A minibinder against the VapC ribonuclease from Balneolaceae

The surface covered by this binder is a mostly helical face of ribonuclease VapC from Balneolaceae, where leucines and phenylalanines form a hydrophobic patch bordered by charged and polar side chains. The binder, a helical protein of 67 residues, began with its first helix across that patch and its third along one edge. All structures and binding effects described here were computed with a model, and none was measured.

Target sequence: MKLLLDTNIVIYFLNGDKRLLSLLDGMEVHLSFITELELLSYPDISDQERVGIEAFLKDSMIHNISREIKEKTIELRKAHKLKLPDCIIAATAILENISLFSADKAFNRVEELSFIDFEV

Starting binder sequence: SPDKAARALLYIFLLLNAKDLKNKERAEELIDEFYEAMKNGDEEALREIKKEAIELIIKDEEEEKEQ

This is the structural model for those sequences.
Amino acid sequence: MKLLLDTNIVIYFLNGDKRLLSLLDGMEVHLSFITELELLSYPDISDQERVGIEAFLKDSMIHNISREIKEKTIELRKAHKLKLPDCIIAATAILENISLFSADKAFNRVEELSFIDFEV
Amino acid sequence: SPDKAARALLYIFLLLNAKDLKNKERAEELIDEFYEAMKNGDEEALREIKKEAIELIIKDEEEEKEQ
């Protein structure tokens, strides 16, 4: 099963929220480069935790920026009241045809997006 | 591969949360087993450790509900 995880889903799991646990077996993890940046720049992570985060990122499918993602991001930004990082994440999920797993209900507004609400 | 990202997440989960699990001692042993298996590149051990870690966390949640 291929899922694009937003940053908050990863952080919730690492903080003890077990709801992602049932999906981990057999899940192909996809991430935006935005999530990579946010995880690597988190200020209070120990050295051992950073090693684990780097391993997680290395073993995930990370989607970098592209012309197609930029064009789609601009379209989504014009059409919706989403923050720019969220537009990039949604654009990535739409263009790669992958469901976005997120707790942010703002994604419900994006009709083109296959959105799985973590909180439902 | 699907297993590798999930194993890394579980390793970090245990690092951060083992002290809060009812079977803390086994969780701490799994952290050490993860580290050694990762260091040795032992893919079969890592798959088994992943399965055991998931089972341990599920059992902890089930025991909490029974009390």

The first variant changed binder aspartate 3 to arginine and alanine 5 to histidine. Asp3 lay in the opening loop near the like charge of target Asp25, while Ala5, in the first helix, touched target Val29, Phe56 and Asp59. The pair was predicted to be severely damaging, and the model could not place the binder reliably. Histidine may have been too bulky for the alanine's site, masking any benefit of the charge reversal, but the two were not separated.

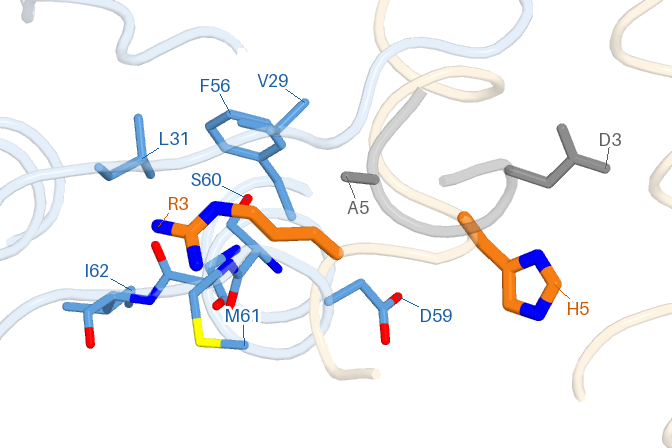
Aspartate 3 to arginine and alanine 5 to histidine, laid onto the earlier pose near target Val29, Phe56 and Asp59, with old side chains gray, new ones orange and target residues blue. Here and below, any dashes link polar atoms that lie close in one sampled model; the text goes by what most predictions agree on, which may be fewer bonds.

Next came alanine 6 to serine and leucine 9 to serine, both in the binder's first helix. Ala6 had rested on target Leu24, and Leu9 on target Phe13 and Phe56. The prediction was heavily damaging, with no dependable docking. Small hydroxyl side chains probably covered this greasy patch poorly.

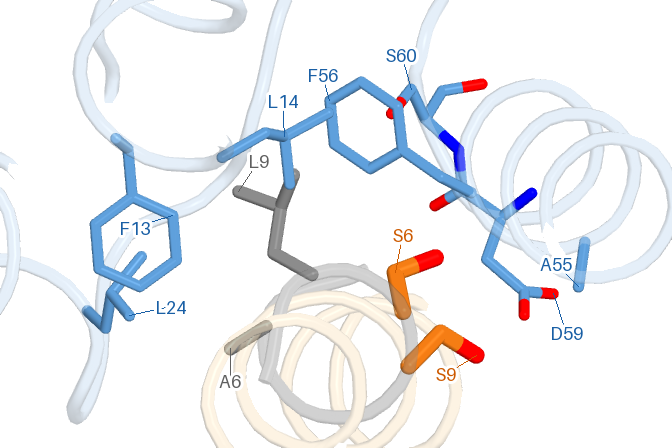
Alanine 6 to serine and leucine 9 to serine, laid onto the earlier pose near target Phe13, Leu24 and Phe56.

Binder alanine 8 to phenylalanine was combined with phenylalanine 13 to valine. Ala8 sat against target Ala55 and Phe56, and the binder's Phe13 against target Phe13, Gly16 and Lys18. This too was predicted to be very damaging, leaving the binding mode uncertain. Crowding at position 8, loss of the ring at 13, or both could have been responsible.

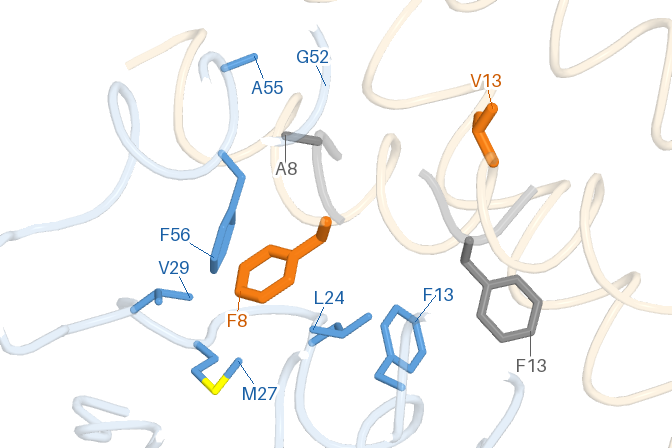
Alanine 8 to phenylalanine and phenylalanine 13 to valine, laid onto the earlier pose near target Phe13, Ala55 and Phe56.

Methionine 38 to tyrosine altered a residue of the binder's second helix that had no consistent contact with the target. The replacement was predicted to be strongly damaging, and no trustworthy complex emerged. The contacts do not explain why.

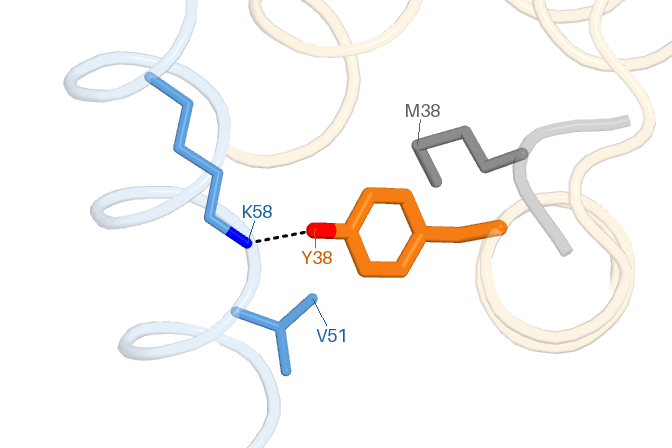
Methionine 38 to tyrosine, with target Val51 and Lys58.

Binder lysine 4, which lay against target Asp59, was then changed to arginine. This was predicted to be tolerated, with no real gain, and was not kept. Arginine met the same aspartate, as one might expect of another long, positive side chain.

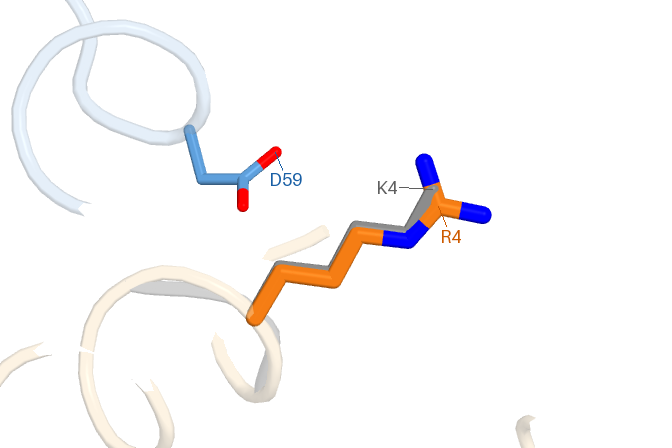
Lysine 4 to arginine, with target Asp59.

Leucine 10 to phenylalanine affected a binder residue touching target Leu24. The model predicted a severely damaging effect and found no convincing placement. A rigid ring may not fit the space that leucine occupied.

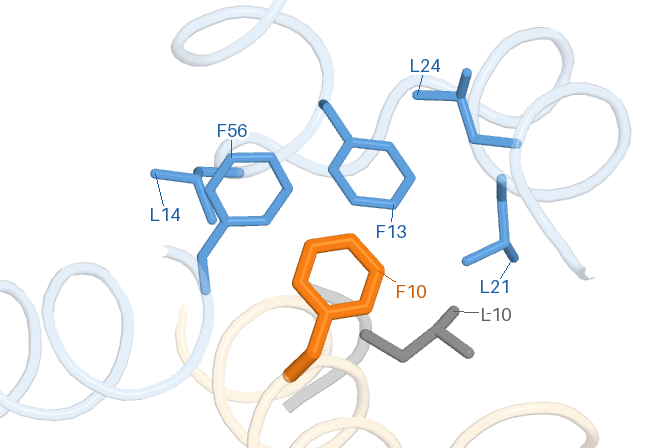
Leucine 10 to phenylalanine, with target Phe13, Leu21 and Leu24.

Another variant paired binder lysine 4 to histidine with isoleucine 54 to arginine. Lys4 touched target Asp59, and Ile54 reached from the third helix to target Leu21. Together they were predicted to be highly damaging, and the docking became unreliable. Histidine would lose most of the charge facing the aspartate, and arginine would put a charge against a leucine, so either could have hurt.

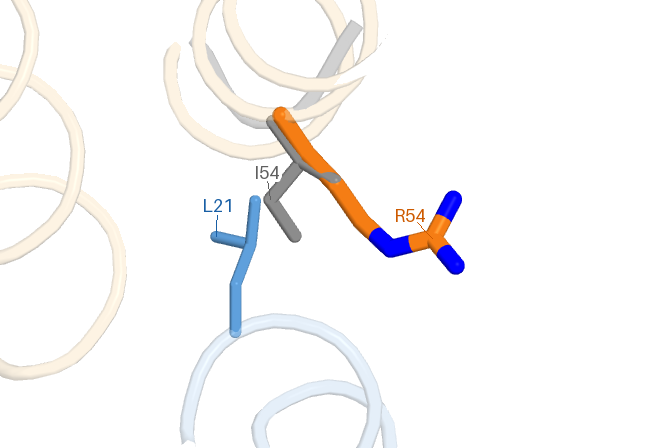
Isoleucine 54 to arginine, laid onto the earlier pose beside target Leu21.

Binder phenylalanine 13 to tyrosine was then tried with methionine 38 to tyrosine. The phenylalanine touched target Phe13, Gly16 and Lys18, while the methionine had no regular partner. The combination was predicted to be advantageous and became the best design so far. Binder Tyr13 kept the same neighbors, Tyr38 reached target Ala55, and the unchanged binder Tyr35 now met target Gln48. Drawing the second helix into the interface may have helped. However, Tyr38 alone had fared badly and Tyr13 was never added alone, so the gain belongs to the pair.

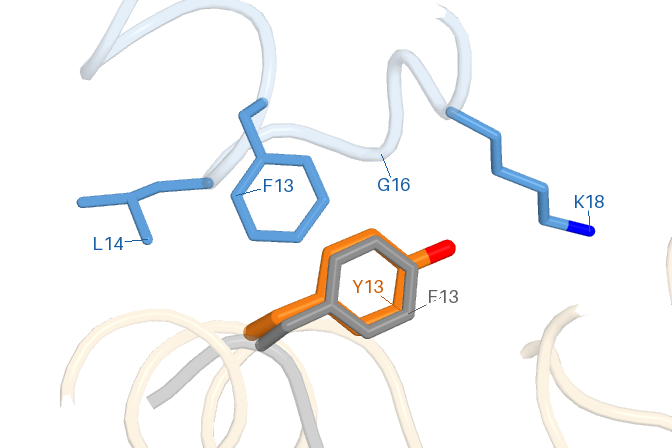
Phenylalanine 13 to tyrosine, with target Phe13, Leu14, Gly16 and Lys18.

In that design, binder tyrosine 13 was changed to threonine, removing the ring that lay against target Phe13, Gly16 and Lys18. The effect was predicted to be very damaging, with no settled binding mode. Threonine has a hydroxyl too, but is probably too short to span that surface.

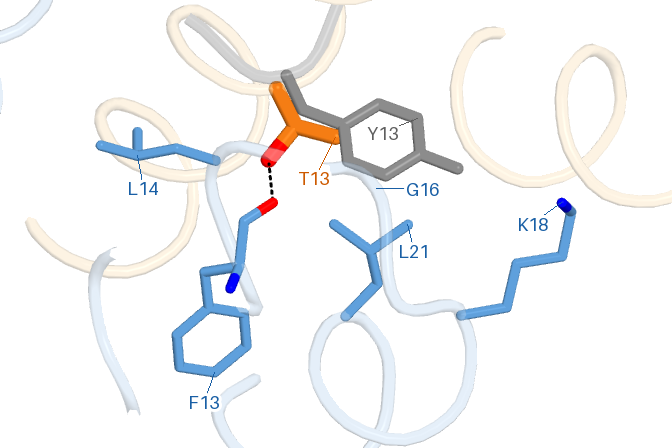
Tyrosine 13 to threonine, with target Phe13, Gly16 and Lys18.

Leucine 15 to isoleucine concerned a binder residue beside target Gln48 and Glu49. It was predicted to be tolerated, making little difference, and leucine stayed. Isoleucine kept both neighbors, suggesting that this polar edge accepts either shape. Elsewhere, binder Ser1 gained a backbone hydrogen bond with target Asp59, while binder Ala5 lost target Val29 and binder Lys50 lost its salt bridge to target Asp25.

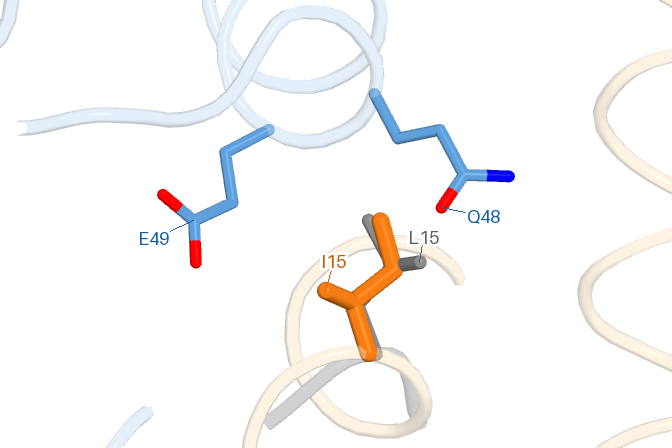
Leucine 15 to isoleucine, with target Gln48 and Glu49.

Binder tyrosine 13, with its contacts to target Phe13, Gly16 and Lys18, was also changed to valine. A strongly damaging effect was predicted, and the binder could not be positioned with confidence. Since valine and threonine fared alike, the likely problem was the missing ring or a branched side chain ill suited to a helix, more than polarity.

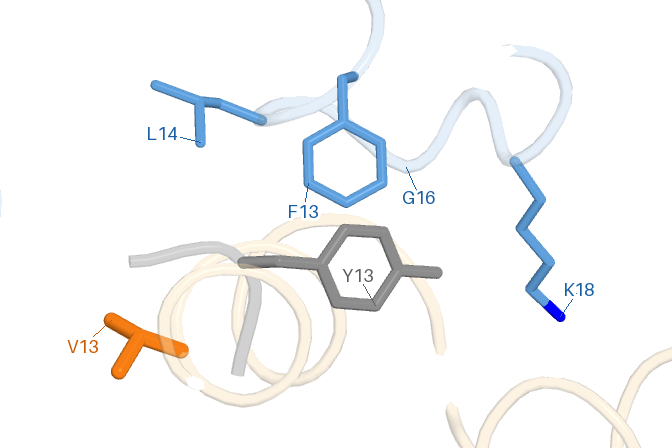
Tyrosine 13 to valine, laid onto the earlier pose near target Phe13, Gly16 and Lys18.

Alanine 6 to leucine enlarged a binder residue that touched only target Leu24. This replacement was predicted to be advantageous and was carried forward. Leucine reached target Leu21 and Asp25 as well as Leu24, apparently filling hydrophobic space that alanine had left open. Binder Arg7 also gained a salt bridge to target Asp59, though binder Pro2 lost touch with target Glu28.

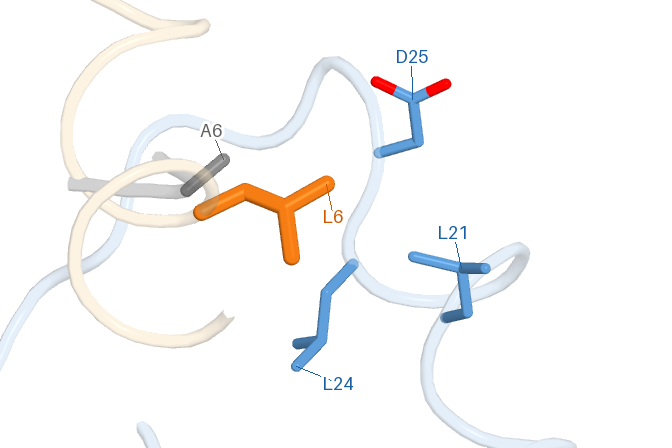
Alanine 6 to leucine, with target Leu21, Leu24 and Asp25.

Binder leucine 16, lying against target Leu14 and Glu49, was changed to arginine. The prediction was advantageous, making this the best design so far. Arginine kept both contacts and added a salt bridge to target Glu49 and hydrogen bonds to target Asn15 and the backbone of Leu14. It probably suited this boundary because its aliphatic stem could cover the leucine while its charged tip found polar partners. Binder Pro2 also regained target Glu28.

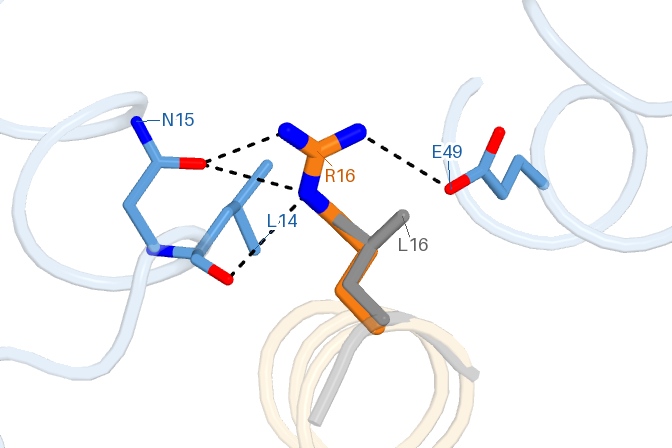
Leucine 16 to arginine, with target Leu14, Asn15 and Glu49.

Leucine 9 to asparagine altered the binder residue seated against target Phe13 and Phe56. It was predicted to be severely damaging. Asparagine still touched target Phe13 and hydrogen-bonded to its backbone, but no longer met Phe56, and binder Ala5 and Tyr13 also lost contacts. The hydrogen bond presumably could not repay the cost of placing an amide among aromatic rings.

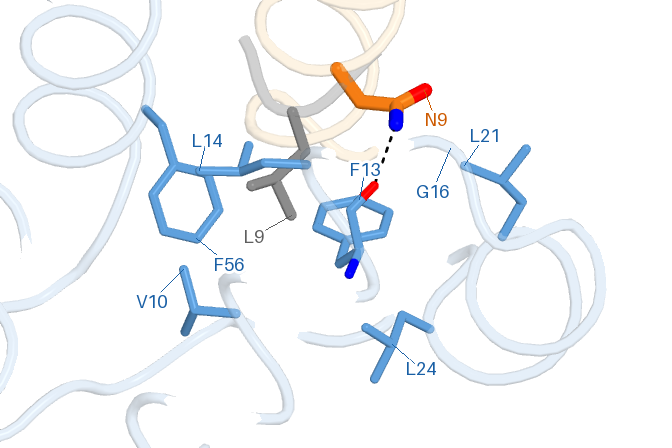
Leucine 9 to asparagine, with target Phe13, Leu14 and Phe56.

The same binder leucine 9, between target Phe13 and Phe56, was next changed to phenylalanine. Here again the predicted effect was heavily damaging. The ring kept both partners and added target Leu14 and Leu24, but binder Ile54 lost target Leu21 and binder Asp60 lost its close packing with target Lys18. The extra bulk may have shifted the third helix, so being hydrophobic was apparently not enough.

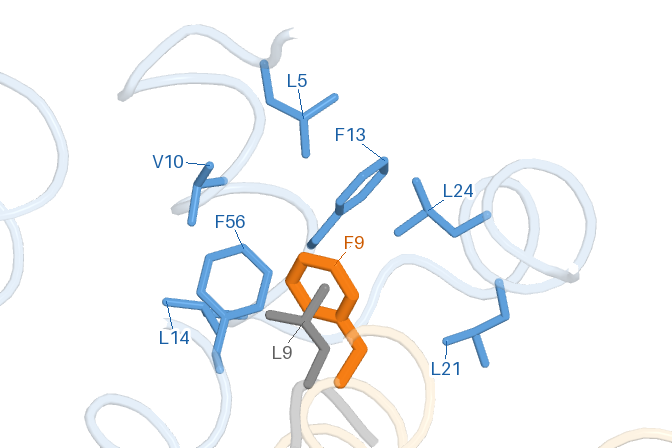
Leucine 9 to phenylalanine, with target Phe13, Leu14, Leu24 and Phe56.

Leucine 6 to valine shortened a binder side chain that by now touched target Phe13, Leu21, Leu24 and Asp25. This was predicted to be damaging, though less drastically than the replacements at position 9. Valine retained only target Leu24 and Asp25, and binder Arg16 lost its hydrogen bond to the target backbone. Like alanine, valine seemed too short to fill the site.

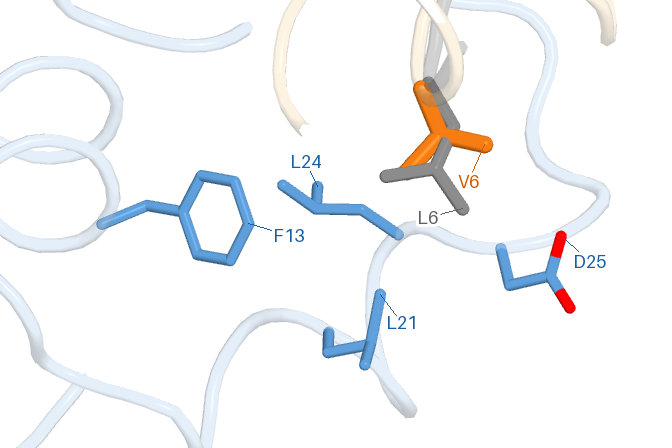
Leucine 6 to valine, with target Phe13, Leu21, Leu24 and Asp25.

Binder leucine 9 to valine was paired with lysine 50 to arginine. Leu9 contacted target Phe13 and Phe56, while Lys50, in the third helix, only grazed target Asp25. The variant was predicted to be very damaging. Arg50 formed a salt bridge with that aspartate, but Val9 traded target Phe13 for Leu21 and Leu24, and binder Tyr13 also lost target Phe13. Given the other results at position 9, valine is the likelier cause, though it was not tested alone.

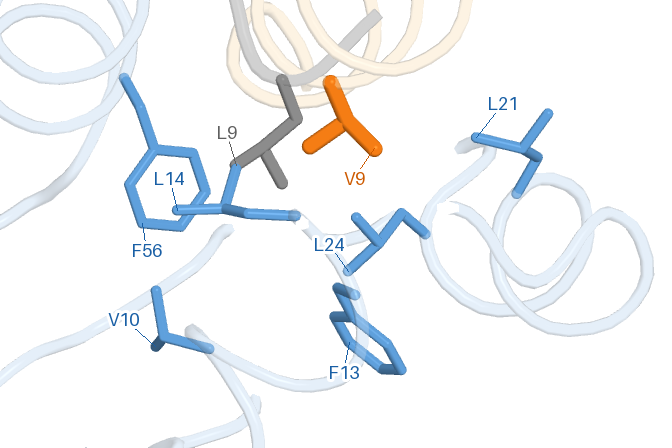
Leucine 9 to valine, with target Phe13, Leu21, Leu24 and Phe56.

Binder leucine 6 to glutamine came with leucine 15 to asparagine. Leu6 covered target Phe13, Leu21, Leu24 and Asp25, and Leu15 lay beside target Gln48 and Glu49. The model predicted the pair to be strongly damaging. Gln6 made only a hydrogen bond to the backbone of target Leu21, Asn15 kept only target Glu49, and the salt bridge from binder Arg7 disappeared. Lost hydrophobic coverage is a plausible reason, but the blame cannot be divided.

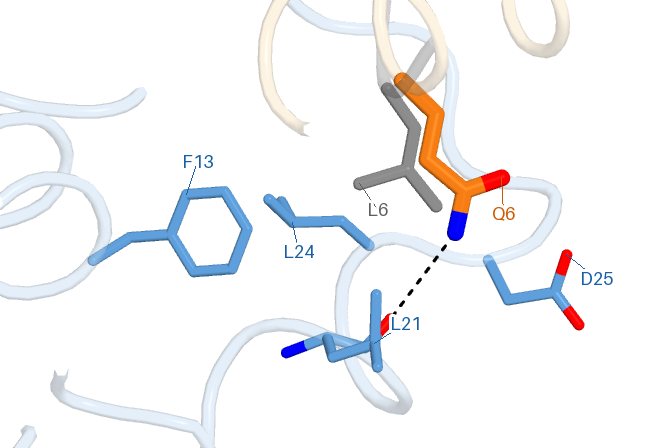
Leucine 6 to glutamine, with target Phe13, Leu21, Leu24 and Asp25.

Arginine 7 to aspartate reversed the charge of the binder residue that formed a salt bridge with target Asp59. The replacement was predicted to be severely damaging, and no credible docking remained. Repulsion between the two aspartates had probably taken the place of an attraction.

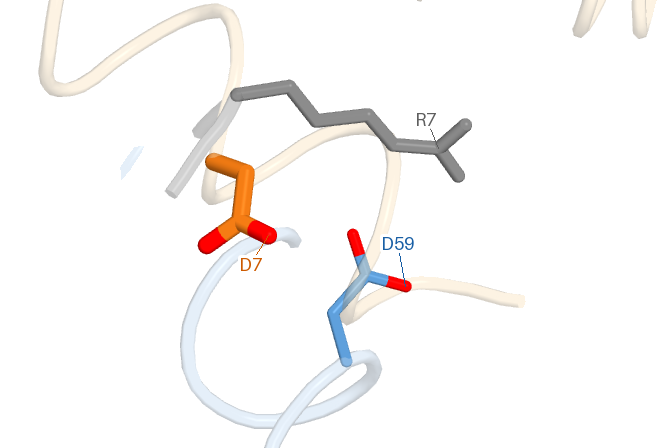
Arginine 7 to aspartate, laid onto the earlier pose beside target Asp59.

The best design overall therefore carried alanine 6 to leucine, phenylalanine 13 to tyrosine, leucine 16 to arginine and methionine 38 to tyrosine. Its predicted binding was far better than that of the starting design, and its interface was modelled with confidence.

Final binder sequence: SPDKALRALLYIYLLRNAKDLKNKERAEELIDEFYEAYKNGDEEALREIKKEAIELIIKDEEEEKEQ

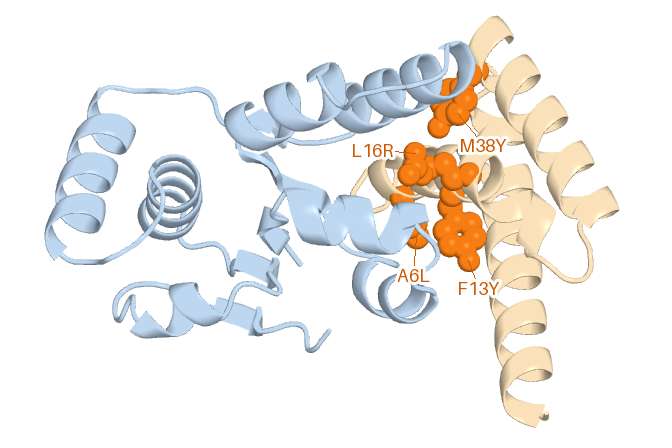
The whole final complex, with the target pale blue, the binder pale orange and the side chains that differ from the start as orange spheres.

For this target, the predictions favor a helix that fits closely over the patch of target Phe13, Leu21, Leu24 and Phe56. They favor leucine at binder positions 6, 9 and 10, and an aromatic ring at 13, best as tyrosine accompanied by tyrosine at 38. Alanines at 5 and 8 and isoleucine at 54 seem worth keeping, although they were changed only in pairs. At the rim, they favor arginine at binder position 16 for target Glu49, Asn15 and Leu14, and positive side chains at 4 and 7 for target Asp59, while position 15 accepts leucine or isoleucine. Binder Asp60 and Glu64 complement target Lys18 in the model, but were never varied. The predictions argue against polar or shorter side chains in the hydrophobic center, phenylalanine at 9 or 10, small branched residues at 13, and a negative charge facing target Asp59.